Substitutions in a minibinder against a Heliobacteriaceae pyridoxamine 5'-phosphate oxidase putative domain-containing protein

Target sequence: MKLQEPSPPELRRLAESIAAEHSAMALAVSEGERANSPWLAPVYYVCRDFQFYFFSSPASRHGAAAGETPVEAAATVFNEPDDYGGIRGLQMAGTLAMVSDWKERSWATAAFGARFSFFSRFLREPRLMLELRKNELYRFAAREVWITENRTGFGRRYLYRPDGTE

Starting binder, 64 residues: MKLDEIAKLVDIEDFNEFVEKLIELQESEEEFLAALSAYIYRKENGSSPEEFLEKVEKYDEILK

Structure prediction before any mutation:
Amino acid sequence: MKLQEPSPPELRRLAESIAAEHSAMALAVSEGERANSPWLAPVYYVCRDFQFYFFSSPASRHGAAAGETPVEAAATVFNEPDDYGGIRGLQMAGTLAMVSDWKERSWATAAFGARFSFFSRFLREPRLMLELRKNELYRFAAREVWITENRTGFGRRYLYRPDGTE
Amino acid sequence: MKLDEIAKLVDIEDFNEFVEKLIELQESEEEFLAALSAYIYRKENGSSPEEFLEKVEKYDEILK
Repeated sequence: MKLQEPSPPELRRLAESIAAEHSAMALAVSEGERANSPWLAPVYYVCRDFQFYFFSSPASRHGAAAGETPVEAAATVFNEPDDYGGIRGLQMAGTLAMVSDWKERSWATAAFGARFSFFSRFLREPRLMLELRKNELYRFAAREVWITENRTGFGRRYLYRPDGTE
Repeated sequence: MKLDEIAKLVDIEDFNEFVEKLIELQESEEEFLAALSAYIYRKENGSSPEEFLEKVEKYDEILK
């Protein structure tokens, strides 16, 4: 009997709450012809259904690592508590792709405006929006979400799969 | 651009509701951004419905 094991719906809610507490994630990509040179970049994000959206220049190292065809990537969100028992975070594996659907980009643009005041300022002015148009939108789609929540599951990590299967 | 349909959205207070309805109406990202920008401006500055529609048209021209 796993008396202390959270149910899948509880794990989903916990992972969602952790993702909502943060504005940035560390995104890991692979560079080079053999995709074997790791690179790590912090990105601001908005999240829906464990799809993590961010804007970046396609000339950035992490943006250049992905096109419309998904590539393998990883991401983490974490806190820096004074107390070890306050550690909570996500370690994720999944795919990274550039978003080509304009309705999906429109949703993400609006979500960024709602989430970040600096971004809302860009949206208020058409000249500033032209600068936004120099960026592409990317989506990190989490396949595996590993949860640390030390206040209730000290020293344990829980796996949540957004699609529910393999 | 469907200014008469956009005018029906001008008084929506809920941002997410506005965005969802706007996405269904617009035919391009440029048209979406123009109306979104005008909506944000109106919420912050209190522009009239007429000023809102005027800004939508102006922003659409700039973004094309």

The site comprised two largely helical stretches of the target. One ran from Trp102 to Ala114, offering tryptophans, small side chains and the basic Lys103 and Arg105. The other included the nonpolar Leu123, Pro126, Met129 and Leu130 among several arginines. Below, residues numbered above 100 are the target's, and all others are the binder's. Every structure and binding outcome here came from computation, and nothing was measured.

1. The first mutant was p.Ile62Val, in binder helix 4, where isoleucine rested against target Pro126. It ranked level with the start, which remained the working design. Valine still reached Pro126, so the extra carbon seemed dispensable.

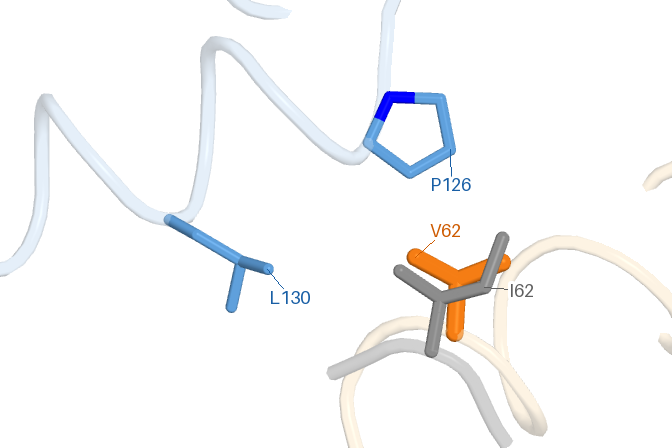
Close-up of p.Ile62Val with target Pro126 and Leu130, showing the old side chain in gray, the new one in orange and target residues in blue. Here and below, any dashes link polar atoms that lie close in one sampled model; the text counts only contacts that most of the models share.

2. In helix 2, p.Ile23Phe replaced a side chain lying against Lys103, Ser106 and Trp107. The substitution was predicted to be harmless but was not kept. The ring met the same residues. Elsewhere Phe32 gained contact with Ala110, while packing fell away between Glu29 and Arg105 and between Glu30 and Arg133, possibly an even trade.

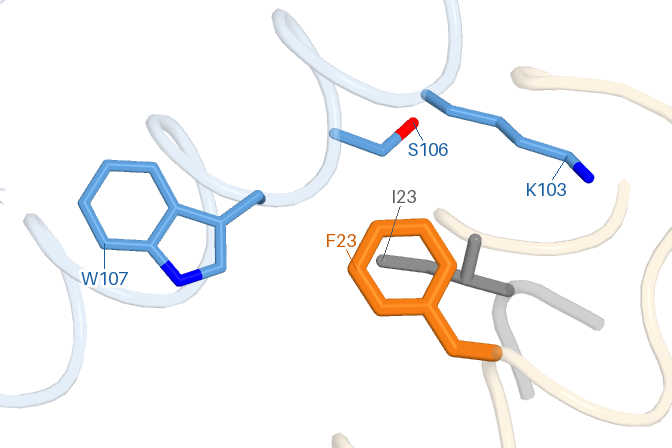
The p.Ile23Phe substitution with target Lys103, Ser106 and Trp107.

3. With p.Ile23Leu, the same isoleucine beside Lys103, Ser106 and Trp107 became its isomer. This mutant ranked higher and became the working design. Leucine retained only Trp107, and Phe32 again reached Ala110, as it had without benefit in mutant 2. Leucine's shape and preference for helices may have suited this spot, though the contacts alone did not explain the gain.

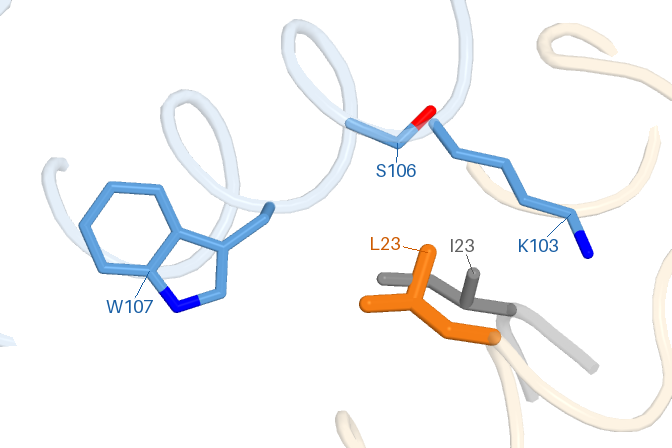
The p.Ile23Leu substitution with target Lys103, Ser106 and Trp107.

4. In helix 3, p.Glu29Ile replaced a glutamate that leaned on Trp102 and Arg105 and formed a salt bridge with the latter. It was predicted to weaken binding greatly and was dropped. The binder could no longer be placed reliably on the target. Isoleucine cannot pair with arginine's positive charge, so an anchoring interaction had probably gone.

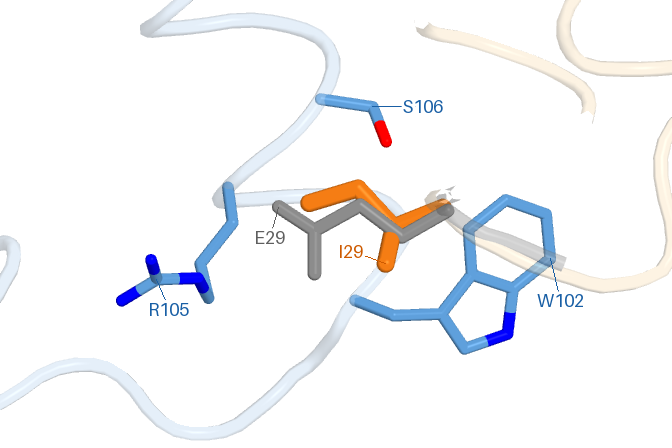
View of p.Glu29Ile with target Trp102, Arg105 and Ser106.

5. The p.Ala7Gly mutant altered a helix 1 residue with no consistent partner on the target. The ranking held steady, and alanine stayed. Glycine made no lasting contact either, and its tendency to loosen helices apparently mattered little here.

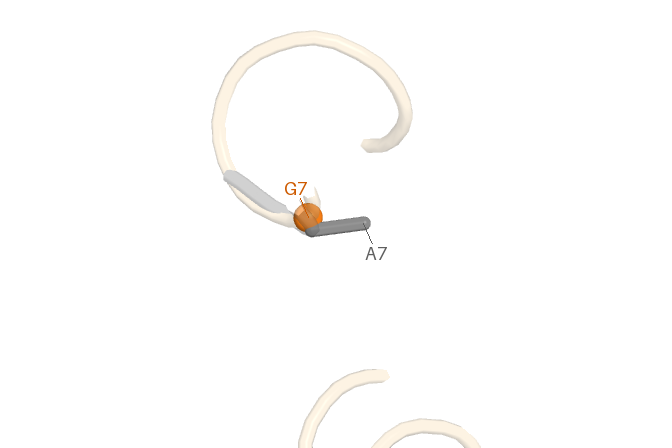
View of p.Ala7Gly, with no target residue near enough to draw.

6. Next, p.Glu57Lys reversed a helix 4 charge that did not engage the target. Predicted binding was about the same, and the substitution was set aside. Lysine also found no partner. The contact between Phe32 and Ala110 disappeared, suggesting that it was not decisive alone.

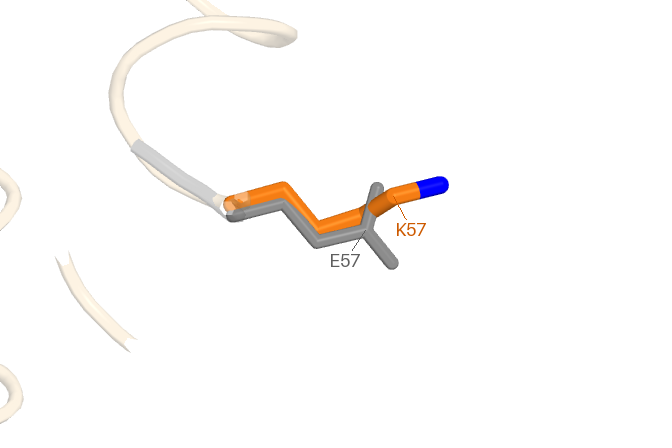
Close-up of p.Glu57Lys, with no target residue within drawing range.

7. Three substitutions came together in p.Glu27Leu/p.Ser37Gln/p.Ile62Tyr. Loop residue Glu27 had grazed Trp102, Ser37 in helix 3 had hydrogen bonded to the backbone of Leu123 and Arg124, and Ile62 had touched Pro126. The mutant underperformed badly in silico and was discarded. No dependable arrangement of the complex emerged. Glutamine may have been too long for serine's place against the target backbone, but the other substitutions could also have been responsible.

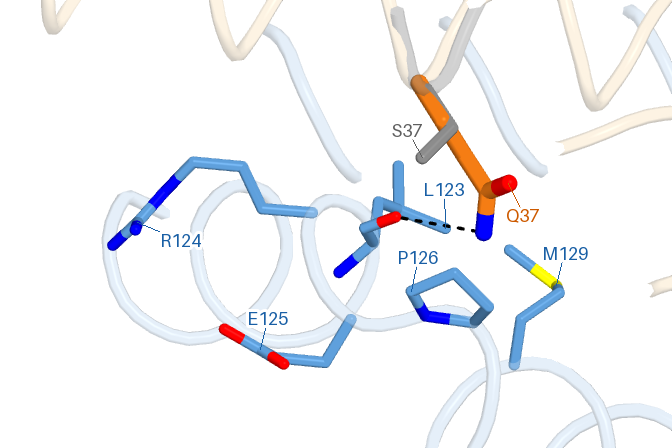
The p.Ser37Gln substitution with target Leu123, Arg124, Glu125, Pro126 and Met129.

8. In p.Gln26Ala/p.Glu27Asp/p.Lys58Glu, two loop residues changed along with one in helix 4. Gln26 had brushed Trp102 and Lys103, Glu27 had brushed Trp102, and Lys58 had lacked a regular partner. The set was predicted to strengthen binding, and all three entered the working design. Ala26 settled against Trp102, Asp27 stayed marginal and Glu58 remained unengaged. Leu23 gained packing and a backbone hydrogen bond with Lys103. Shorter loop side chains may have allowed a closer fit, although no single substitution could be credited.

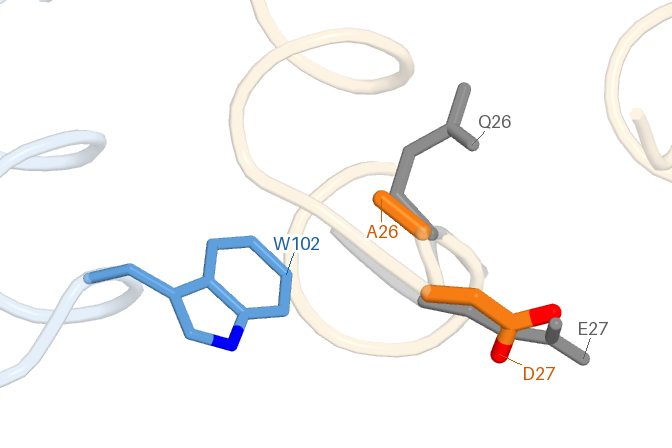
View of p.Gln26Ala/p.Glu27Asp with target Trp102.

9. The p.Glu13Asp mutant shortened a loop residue that had no persistent target contact. It ranked neither higher nor lower and was not adopted. Aspartate kept the charge and likewise stayed out of the interface, which probably explained the tie.

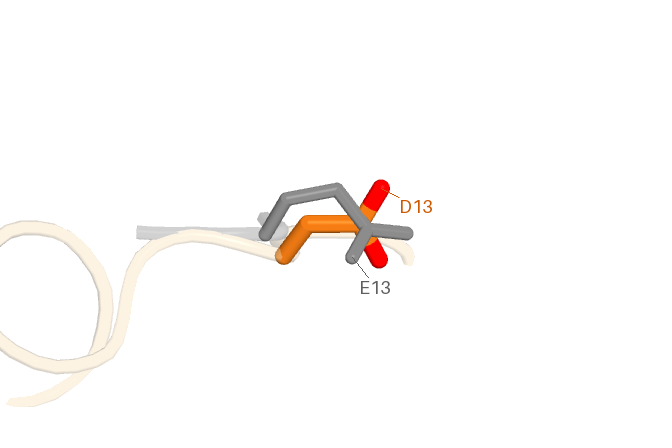
Close-up of p.Glu13Asp, with no target residue close enough to show.

10. In helix 3, p.Glu44Asn replaced a glutamate that lay against Arg124 and formed a salt bridge with it. This was predicted to be harmless, though Glu44 was retained. Asparagine touched Arg124 without the charge pairing, and Tyr59 gained a hydrogen bond to that arginine's backbone. Either the new bond compensated or the bridge had contributed little.

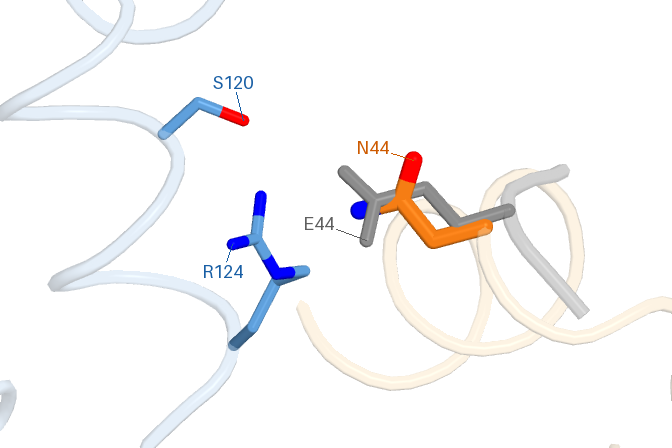
The p.Glu44Asn substitution with target Ser120 and Arg124.

11. With p.Tyr59Asn, a helix 4 ring resting on Pro126 gave way to a small amide. The mutant outperformed the working design in silico and replaced it. Asparagine kept the Pro126 contact, while Ser37 recovered a hydrogen bond to the Arg124 backbone. Less bulk at position 59 may have let helix 3 sit better against the target.

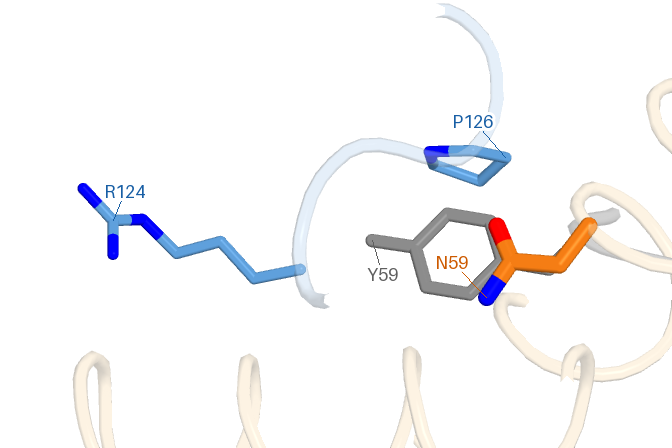
View of p.Tyr59Asn with target Arg124 and Pro126.

12. The p.Glu57Lys substitution returned on the updated working design, where Glu57 still had no stable target partner. The ranking again hardly moved, and glutamate stayed. Lysine formed no lasting contact, so charge here seemed unimportant.

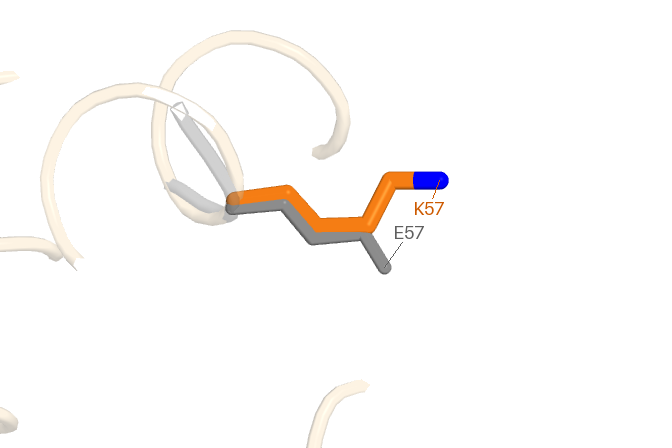
The p.Glu57Lys substitution, with no target residue near enough to appear.

13. In helix 3, p.Phe32Met exchanged a ring seated on Ser106 and Ala110 for a flexible chain. It was predicted to be harmful and was rejected. Methionine reached only Ser106. Since mutant 6 had lost the Ala110 contact without penalty, the likelier cause was losing the ring's broad, rigid surface over these small residues.

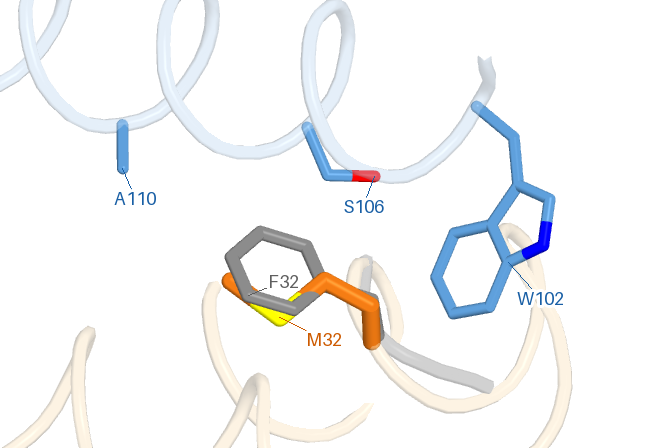
Close-up of p.Phe32Met with target Trp102, Ser106 and Ala110.

14. The mutant p.Leu33Phe/p.Asn59Leu/p.Ile62Arg spanned helices 3 and 4. Leu33 had contacted Met129, Asn59 had met Pro126, and Ile62 had lain against Pro126 and Arg127. It ranked far lower and was abandoned. Phe33 spread across Ser106, Thr109, Met129 and Leu130, Leu59 kept Pro126, and Glu29 gained a salt bridge with Arg133. Arg62, however, lost isoleucine's packing and brought a positive charge near Arg127. Repulsion was a plausible cause, though not an isolated one, and the added contacts did not rescue the mutant.

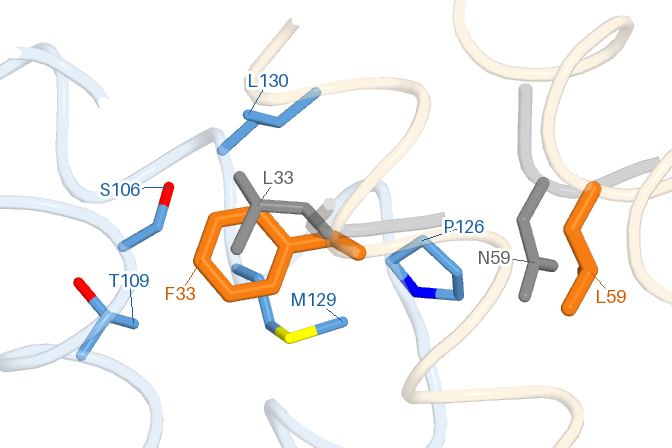
View of p.Leu33Phe/p.Asn59Leu with target Ser106, Thr109, Pro126, Met129 and Leu130.

15. Next came p.Ser28Thr/p.Ile62Glu/p.Leu63Tyr. Ser28 in the loop had skimmed Trp102, Ile62 had touched Pro126 and Arg127, and Leu63 had covered Pro126, Met129 and Leu130. The combination was predicted to weaken binding and was not kept. Thr28 remained peripheral, and Glu62 held Pro126 while forming a salt bridge with Arg127. Tyr63 lost Met129, and Ser37 lost its bond to Arg124. A poorer fit on the nonpolar patch may have outweighed the new charge pair.

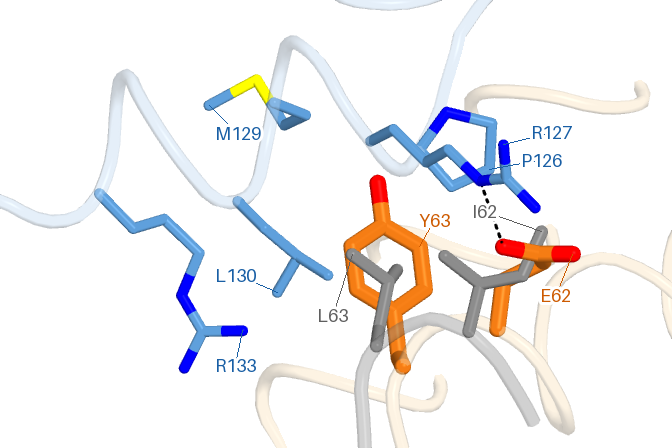
Close-up of p.Ile62Glu/p.Leu63Tyr with target Pro126, Arg127, Met129, Leu130 and Arg133.

16. In p.Ser28Trp/p.Glu29Gln/p.Asn59Met, the replaced residues were the serine at the edge of Trp102, the glutamate against Trp102 and Arg105, and the asparagine on Pro126. The mutant underperformed by a wide margin in silico, leaving the working design unchanged. Trp28 only grazed Trp102, and Gln29 kept Trp102 but lost Arg105. Met59 added Met129, while Ile62 traded Arg127 for Leu130. Arg124 lost both its hydrogen bond from Ser37 and its salt bridge with Glu44. Neutralizing position 29 was a likely contributor, given mutant 4.

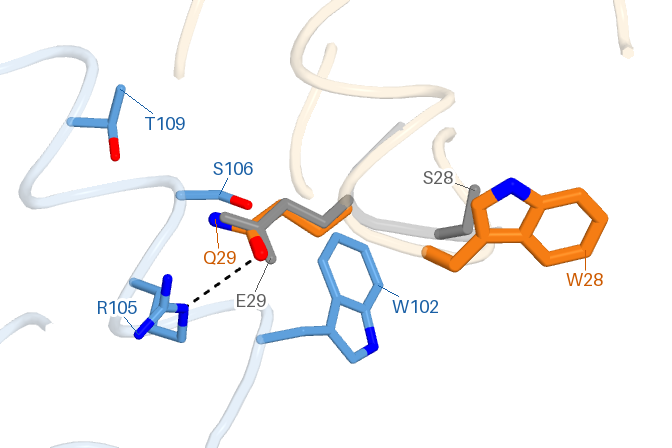
View of p.Ser28Trp/p.Glu29Gln with target Trp102, Arg105, Ser106 and Thr109.

17. The mutant p.Leu23Phe/p.Ser28Asp/p.Glu29Ser changed the leucine against Lys103 and Trp107, the serine bordering Trp102, and the glutamate on Trp102 and Arg105. It was predicted to be very harmful and was discarded. Phe23 added Ser106 but lacked the backbone hydrogen bond with Lys103, Ser29 touched only Trp102, and Ala26 came away from that tryptophan. Asp28 merely brushed Trp102, so a neighboring acid apparently could not stand in for Glu29, though the three effects were not separated.

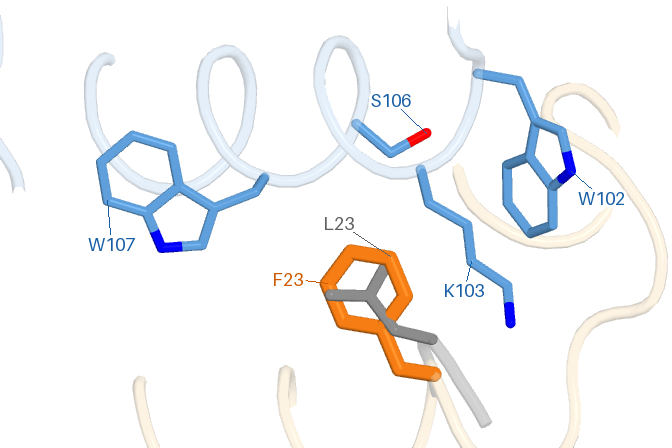
The p.Leu23Phe substitution with target Trp102, Lys103, Ser106 and Trp107.

The best design overall was mutant 11, carrying p.Ile23Leu/p.Gln26Ala/p.Glu27Asp/p.Lys58Glu/p.Tyr59Asn. It ranked far higher than the start, and its interface was predicted with confidence.

Final sequence: MKLDEIAKLVDIEDFNEFVEKLLELADSEEEFLAALSAYIYRKENGSSPEEFLEKVEENDEILK

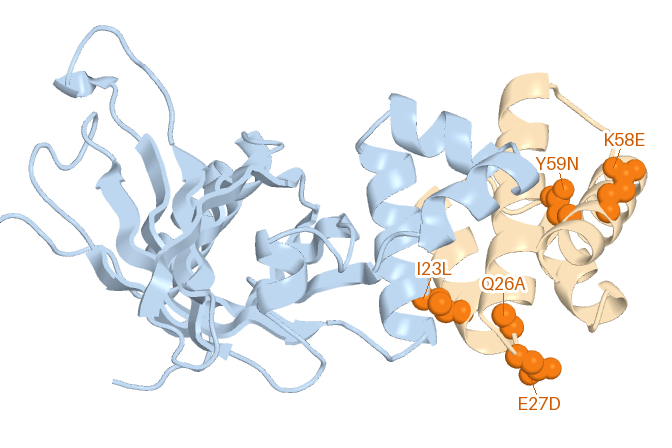
The whole final complex, with the target in pale blue, the binder in pale orange and side chains that differ from the start as orange spheres.

Along the target helix bearing Trp102, the predictions favored glutamate at binder position 29 to pair with Arg105, phenylalanine at 32 over Ser106 and Ala110, and leucine at 23 against Lys103 and Trp107. Alanine at 26 beside Trp102 was favored as part of a group. Phe15, Val19 and Leu36 supplied further nonpolar cover around Ala110 but were never varied.

On the Pro126 side, the predictions preferred asparagine to tyrosine at 59 and accepted either isoleucine or valine at 62. The favored design also kept a small hydrogen bonding serine at 37 and leucines at 33 and 63 against Met129, although these were changed only in combinations. Ile40, against Leu123 and Arg124, went untested, while positions 7, 13, 44 and 57 tolerated what was tried.

The clearest thing to avoid was losing the acid at 29, since every mutant without it ranked far lower. Methionine at 32 was also disfavored. Less certainly, the predictions argued against a positive charge facing Arg127 and against bulkier residues at 33, 37 or 63.